Client: My target is a bacterial VOC domain-containing protein. The site spans several strands, the neighboring loops and a partly helical stretch near the C-terminus.

The target sequence is: MAGVTGIGGVFFKSEDPIALRNWYKEKLGIDSDEYGKVFLWNSVKQPGIGRTIWAPFKEETTYFEPSQKQFMINFRVDDLVELAEELQLKGVEILAPILEESYGKFAHILDLEGNKIELWEPIGENILDLANEETS

My starting binder is this nanobody: QLQLVESGGGLVQAGGSMRLSCAASGTGTIEVMGWHRQAPGKQRELVARIIDGRTAYDDSVKGRFTISRDNTKNTVYLQMNSLKVEDTAVYYCAALVPHPKRPVAQLPYWGQGTQVTVSS

The predicted pose of the binder on its target:
Amino acid sequence: MAGVTGIGGVFFKSEDPIALRNWYKEKLGIDSDEYGKVFLWNSVKQPGIGRTIWAPFKEETTYFEPSQKQFMINFRVDDLVELAEELQLKGVEILAPILEESYGKFAHILDLEGNKIELWEPIGENILDLANEETS
Amino acid sequence: QLQLVESGGGLVQAGGSMRLSCAASGTGTIEVMGWHRQAPGKQRELVARIIDGRTAYDDSVKGRFTISRDNTKNTVYLQMNSLKVEDTAVYYCAALVPHPKRPVAQLPYWGQGTQVTVSS
């Protein structure tokens, strides 16, 4: 059974991403680079390390289109091809063919209110996963 | 572009110590690095990794191996103490580097490997 396993990314538009990232570094200690900040977590439901990317984007980005919202959520999924098939049976349109790359599979949908959602099945992340990492 | 260069392998007697180094050349900050090993006839396995300053180890090496990095974040080390014959393997440095267009994606890079041989 395919499903969402976590939040893979929180993306939002920013008038000045560099200045905003510097503000977060100074005020909240979030030291990011041009690709954002990686937050690490362990999932109760799935072994290994999960990652959530916090990333401001330039106001002019088209990555969120056709949504007009200021943000886009990326959900990590365990089997994107199977999930996409289930979504289509439930009447959810997959906006473009699933992108299958060596680094992951990606699909996009619109939710009930027109928010764009990116669905992401990671590939290659497990090369650095250890299930019992946190205790030492 | 990104290149990972291992050094420090060789022959060591059981009970001895050895330090492996992995220098990353290229661009940017690399926060996610680790060491794998592949013993003869076995699958490649993760030995140790360091992500944003946090370390983790396979149970077979815990307490004997220490992964660390220098202040520049471009070189990682694997200090191997109390070496055993079963630690004999080719050791590979690995890194995950962000994809330039898809922020959640991480691209894996591997070094060429360095042989560690532990004699009895």
């Amino acid at each position: 059974m395919a499903g969402v396993t976590g939040i893979g990314g929180v993306f939002f538009k920013s008038e000045d991403p560099i200045a905003l990232r510097n503000w977060y570094k100074e005020k909240l200690g979030i030291d990011s680079d041009e690709y954002g900040k990686v937050f690490l977590w362990n999932s109760v439901k799935q072994p290994g390390i999960g990652r959530t990317i916090w990333a401001p984007f330039k106001e002019e980005t088209t990555y969120f289109e056709p949504s007009q919202k200021q943000f886009m959520i990326n959900f990590r999924v365990d089997d994107l091809v199977e999930l996409a098939e289930e979504l289509q049976l439930k009447g959810v349109e997959i906006l473009a063919p699933i992108l299958e790359e060596s680094y992951g599979k990606f699909a996009h949908i619109l939710d009930l209110e027109g928010n764009k959602i990116e669905l992401w099945e990671p590939i290659g992340e497990n090369i650095l996963d250890l299930a019992n990492e946190e205790t030492s | 572009q990104l290149q990972l260069v291992e050094s420090g392998g060789g022959l060591v007697q059981a009970g001895g110590s050895m330090r492996l180094s992995c220098a990353a050349s290229g661009t940017g900050t690399i926060e996610v690095m680790g060491w794998h090993r592949q013993a003869p006839g076995k699958q490649r396995e993760l030995v140790a990794r360091i992500i944003d300053g946090r370390t983790a180890y396979d149970d077979s090496v815990k307490g004997r191996f220490t992964i660390s990095r220098d202040n520049t974040k471009n070189t990682v080390y694997l200090q191997m103490n109390s070496l055993k014959v079963e630690d004999t393997a080719v050791y590979y440095c690995a890194a995950l580097v962000p994809h330039p267009k898809r922020p959640v994606a991480q691209l894996p890079y591997w070094g060429q490997g360095t042989q560690v041989t532990v004699s009895s």

Consultant: The structures and binding changes here are computed by a model that rates predicted interfaces, and none is measured. Numbering runs sequentially along each chain, without an antibody scheme. The nanobody's CDR3 loop lies against the target's strands, while its framework and CDR2 meet the C-terminal stretch. Each mutant carries swaps in the binder and is compared with the working design, the best one so far.

Client: What does D58L do? This CDR2 aspartate only grazes target L130.

Consultant: The mutant ranks about the same, so the working design stays. The leucine finds no lasting contact, which suggests that its hydrophobic surface has nothing to bury itself against.

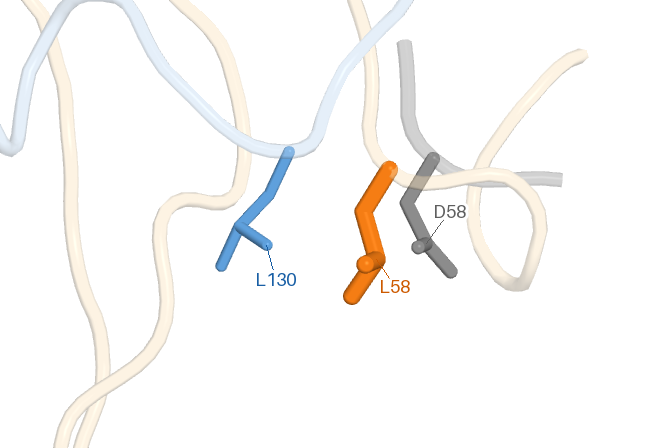
D58L near target L130, with the old side chain gray, the new one orange and target residues blue. Dashes in these pictures mark polar contacts in a single prediction; the description keeps to bonds found in a majority of the models.

Client: And Y57H next door, where the tyrosine brushes target L130 and N132?

Consultant: The ranking hardly moves, and the swap is not kept. The histidine rests against target E134 and hydrogen-bonds to it. Binder R54 gains a salt bridge to target E133, and binder T55 a backbone hydrogen bond to target E134. These additions bring no evident benefit.

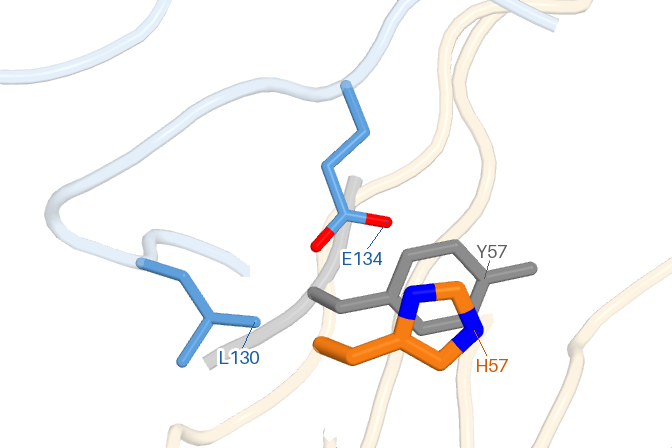
Y57H with target L130 and E134.

Client: How about P100V with V104W in CDR3? P100 has little contact with target Y35. V104 sits among target F11, I53, N74, F106 and W120, and its backbone hydrogen-bonds to target R51.

Consultant: The pair is disfavored by the calculation, and the binder can no longer be placed reliably. Tryptophan may be too large for the valine's pocket, but losing the proline could also loosen the loop, so neither swap can be blamed alone.

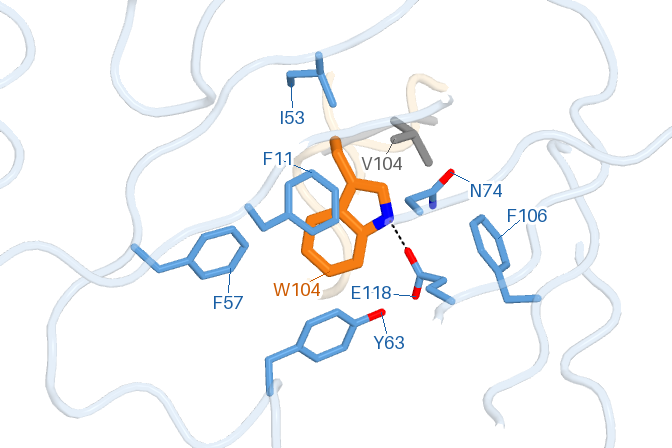
V104W among target F11, I53, F57, Y63, N74, F106 and E118.

Client: What about H99Y? This CDR3 histidine lies against target Y103 and hydrogen-bonds to it.

Consultant: It ranks lower, with no dependable binding pose. Tyrosine is also aromatic and polar, but its hydroxyl reaches farther, so it probably cannot reproduce the histidine's geometry.

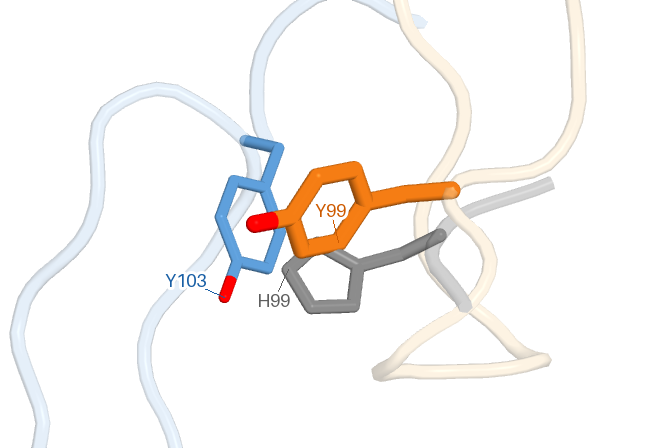
H99Y beside target Y103.

Client: And P103L? That CDR3 proline touches target F11 and F57.

Consultant: This mutant ranks higher and becomes the working design. The leucine contacts target Y35 and F57, and a larger hydrophobic side chain plausibly suits those rings. The surroundings shift too: binder T29 gains a hydrogen bond to target D33, binder E31 a salt bridge to target R51, and binder V104 a contact with target G8. Losses include the salt bridge from binder D52 to target K37. Some benefit may therefore come from the loops resettling.

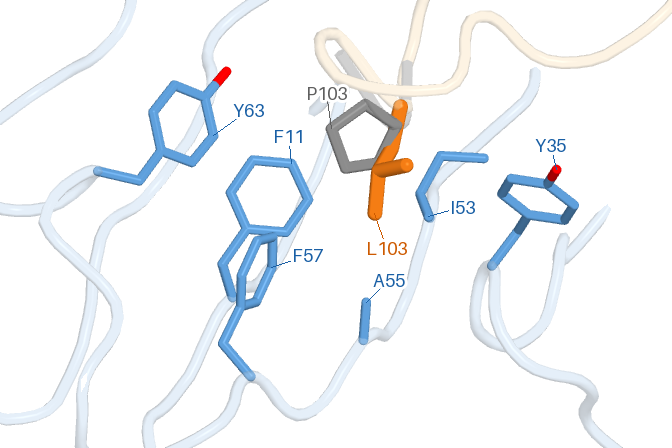
P103L with target F11, Y35, I53, A55, F57 and Y63.

Client: With L103 in place, how does H99Y fare? The histidine still has its ring contact and hydrogen bond with target Y103.

Consultant: Here it ranks far worse, and again no trustworthy pose emerges. A penalty in both backgrounds suggests that the histidine's particular fit matters.

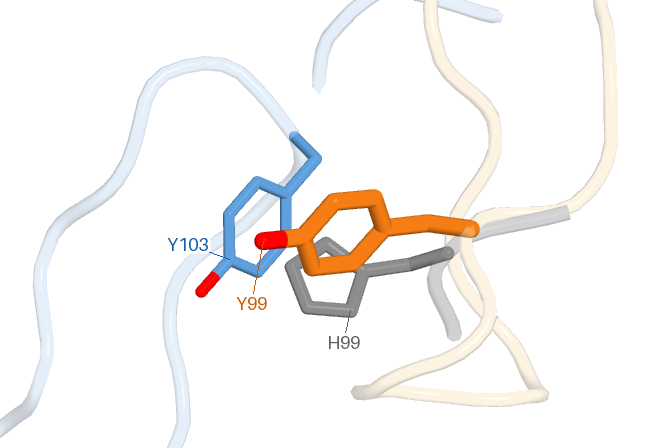
H99Y and target Y103.

Client: What happens with K101V, where the CDR3 lysine just skims target Y63?

Consultant: The calculation has no real preference, so lysine stays. Valine skims the same residue, and the position seems to contribute little directly.

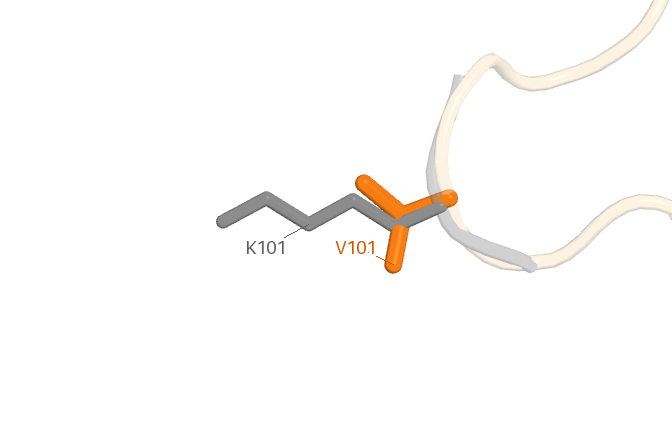
K101V, with no target residue close enough to draw.

Client: How about V104T with Q106L? V104 now contacts target G8, N74, F106 and W120 and keeps its backbone bond to target R51. Q106, also in CDR3, leans on that arginine.

Consultant: Together they are strongly disfavored by the calculation, leaving the pose uncertain. Threonine is about the size of valine, but burying its hydroxyl in a largely hydrophobic pocket could be costly. This mutant alone cannot separate the two swaps.

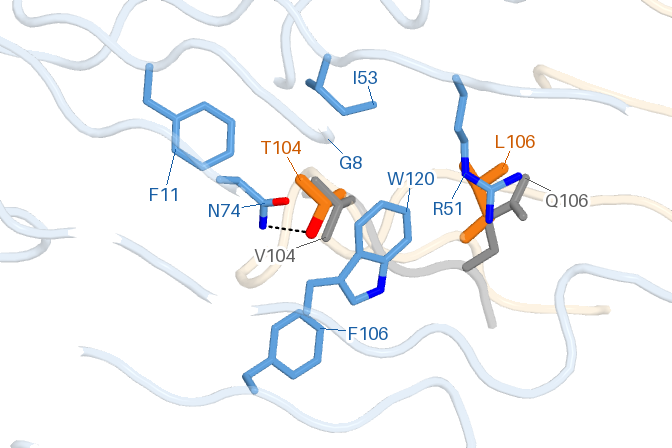
V104T and Q106L with target G8, F11, R51, I53, N74, F106 and W120.

Client: And L107E? This CDR3 leucine rests on target Y103.

Consultant: That ranks lower. Glutamate makes no persistent contact with the target, probably because a charged group prefers water to the aromatic surface that leucine covers.

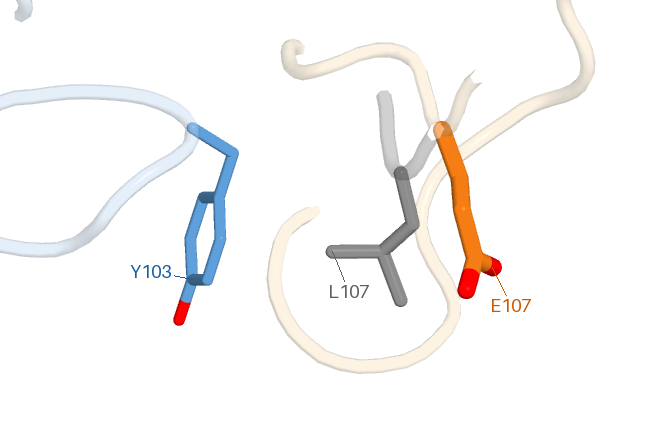
L107E beside target Y103.

Client: What does R102I do in CDR3? The arginine lies against target Y63, Y103 and F106 and forms a salt bridge with target E118.

Consultant: The mutant ranks worse. On the target, isoleucine still reaches Y103 and F106 but loses Y63 and the salt bridge. Among other shifts, binder T29 loses its hydrogen bond to target D33. Arginine seems to do two jobs, packing with its long stem and pairing with its charged tip, while isoleucine can only pack.

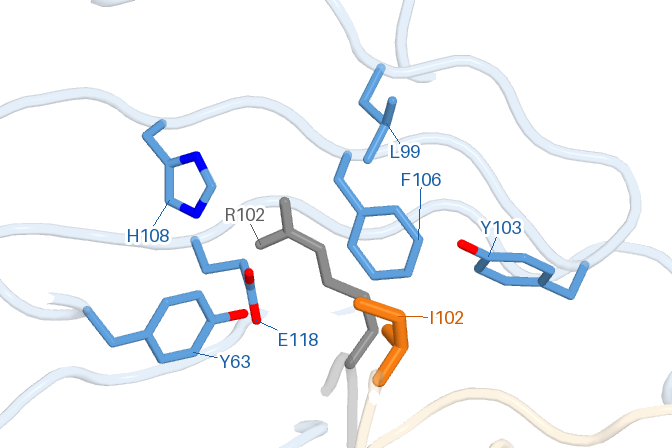
R102I with target Y63, L99, Y103, F106, H108 and E118.

Client: What about D52E in CDR2, where the aspartate scarcely reaches target L40?

Consultant: It ranks roughly level and is not carried forward. The longer glutamate contacts target L40 and restores the salt bridge to target K37. The cost of drawing the charges out of water may cancel that gain.

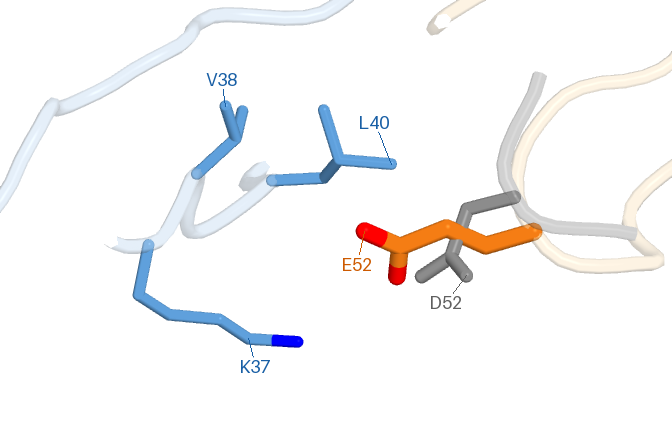
D52E with target K37, V38 and L40.

Client: And T55K? This CDR2 threonine makes only glancing contact with target E134.

Consultant: Again the ranking is essentially unchanged, so threonine stays. The lysine hydrogen-bonds to target E134, and binder R54 gains contact with target E133. That hydrogen bond joins the two backbones, so it makes no direct use of the new charge.

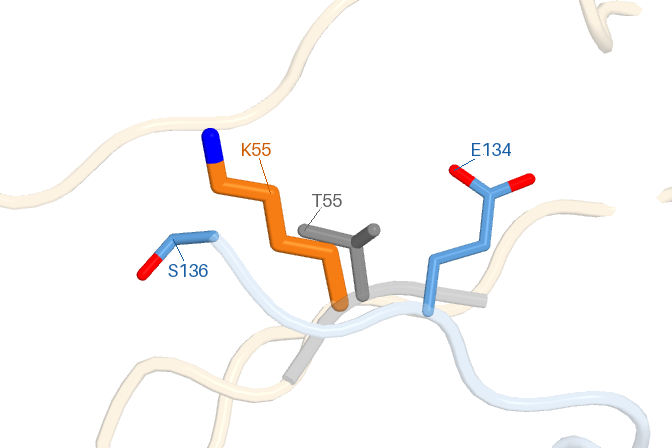
T55K near target E134 and S136.

Client: What does Q106L do by itself, replacing the glutamine that leans on target R51?

Consultant: It is favored by the calculation and joins the working design. Leucine keeps target R51 and adds target E125, although binder V104 loses touch with target G8. Charged residues have hydrocarbon stems, which leucine may cover well. This also points to V104T as the likely problem in the earlier pair.

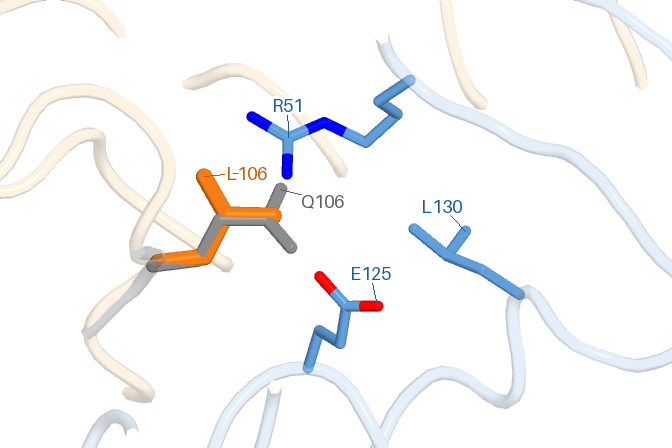
Q106L with target R51, E125 and L130.

Client: How about G34E in CDR1? The glycine has no consistent contact with the target.

Consultant: It ranks far lower, and the model cannot settle on a pose. No lost glycine contact explains that. Perhaps there is no room for a large, charged side chain, either within the nanobody or against the target.

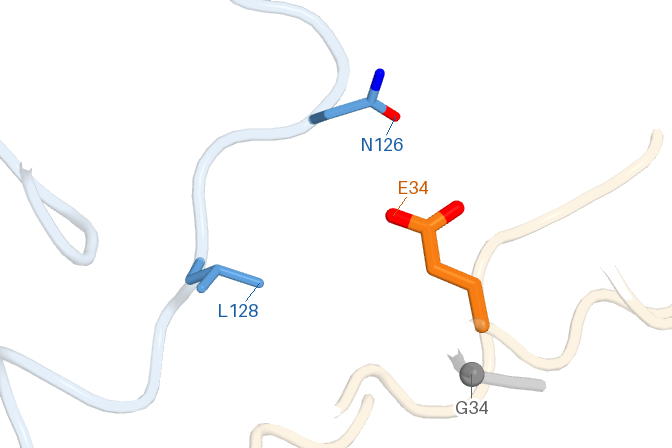
G34E near target N126 and L128.

Client: And T29R? This CDR1 threonine hydrogen-bonds to target D33 and touches target Y35.

Consultant: The mutant ranks better and is the new working design. Arginine lies along both residues and forms a salt bridge with target D33, a combination that probably explains the gain. Elsewhere, binder V104 regains target G8, while binder R102 loses a hydrogen bond to target Y63.

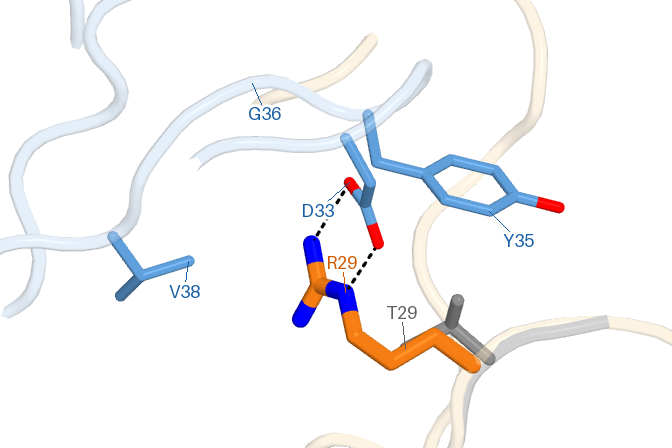
T29R with target D33, Y35, G36 and V38.

Client: What about R29L, replacing that arginine as it contacts target Y35 and pairs with target D33?

Consultant: Leucine is disfavored by the calculation, so arginine stays. The leucine keeps target Y35 but loses target D33, and binder R102 recovers its bond to target Y63. Threonine and arginine both offer the aspartate a polar partner, so hydrophobic contact alone seems to meet only part of the need here.

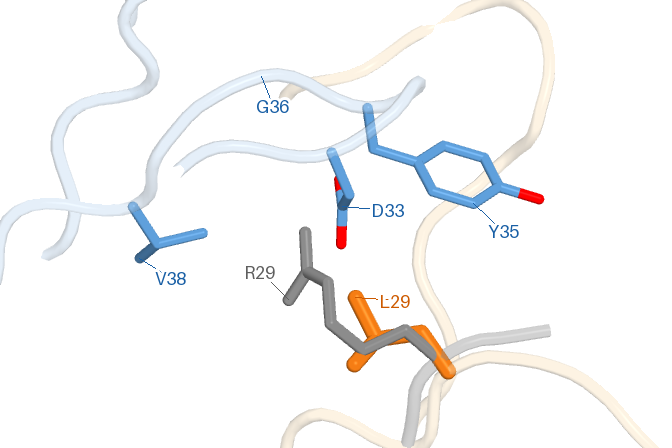
R29L with target D33, Y35, G36 and V38.

Client: How does I51F fare? This CDR2 isoleucine nestles against target L40 and I49.

Consultant: It ranks worse. On the target, phenylalanine keeps L40 and trades I49 for R51 and L128. The salt bridge from binder E31 to target R51 disappears, so the ring may be crowding that arginine.

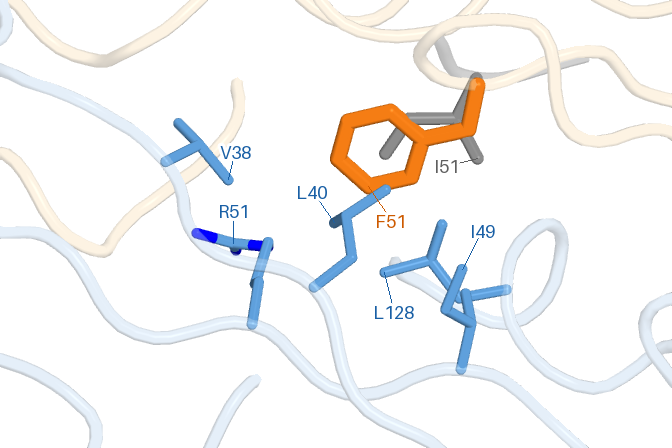
I51F among target V38, L40, I49, R51 and L128.

Client: And A94V with K101E, both in CDR3? A94 has no stable target contact, and K101 still only skims target Y63.

Consultant: The pair ranks higher, and both swaps enter the working design. V94 just brushes target I127, and E101 remains marginal at target Y63. Binder I51 shifts from target I49 to L128, and binder R102 loses target L99. These contacts do not clearly explain the gain, and neither swap can take the credit alone.

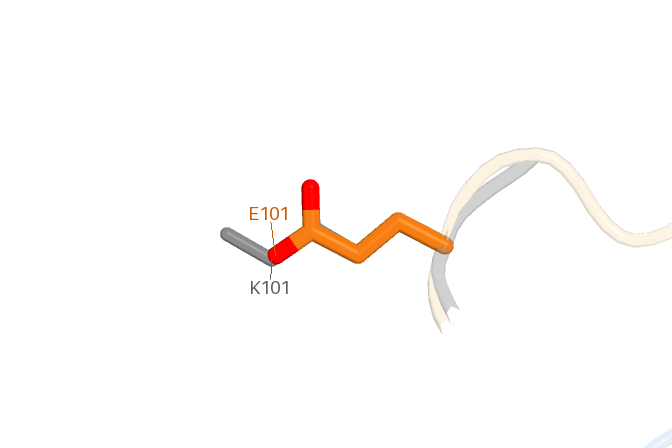
K101E, with no target residue near enough to show.

Client: Which design comes out best overall?

Consultant: The one carrying T29R, A94V, K101E, P103L and Q106L. It ranks far better than the start, and its interface is predicted with confidence.

Its sequence is: QLQLVESGGGLVQAGGSMRLSCAASGTGRIEVMGWHRQAPGKQRELVARIIDGRTAYDDSVKGRFTISRDNTKNTVYLQMNSLKVEDTAVYYCVALVPHPERLVALLPYWGQGTQVTVSS

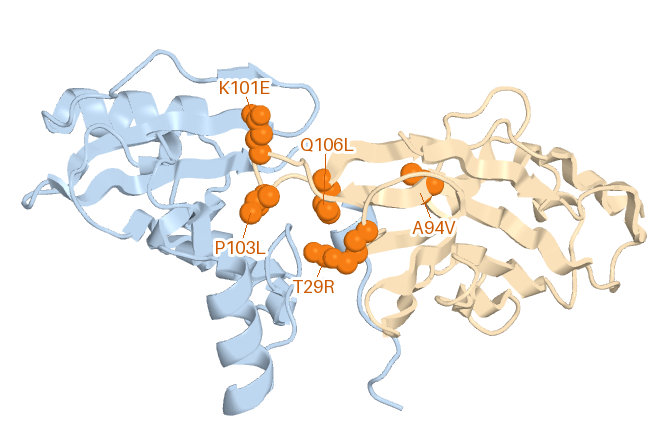
The final complex, with the target pale blue, the binder pale orange and side chains that differ from the start as orange spheres.

Client: So what does this target want from a binder?

Consultant: The predictions favor a closely fitted, largely hydrophobic CDR3. That means a small nonpolar valine at binder 104, in the pocket lined by target I53, F106 and W120. It also means leucines at binder 103, against target Y35 and F57, at binder 106, against target R51 and E125, and at binder 107, against target Y103.

Around that core, they favor polar side chains that also pack: binder H99 with target Y103, binder R102 with target E118, and binder R29 with target D33. Binder 51 does better as isoleucine than as phenylalanine, and binder 34 far better as glycine than as glutamate. Binder V94 and E101 are supported only as a pair.

Extra polar contacts from binder 52, 55 and 57 bring no clear predicted benefit. The calculation argues against tyrosine at binder 99, a negative charge at 107 and purely hydrophobic replacements for the arginines at 29 and 102. Bulk or polarity at 104 also looks best avoided, although that evidence comes from paired swaps.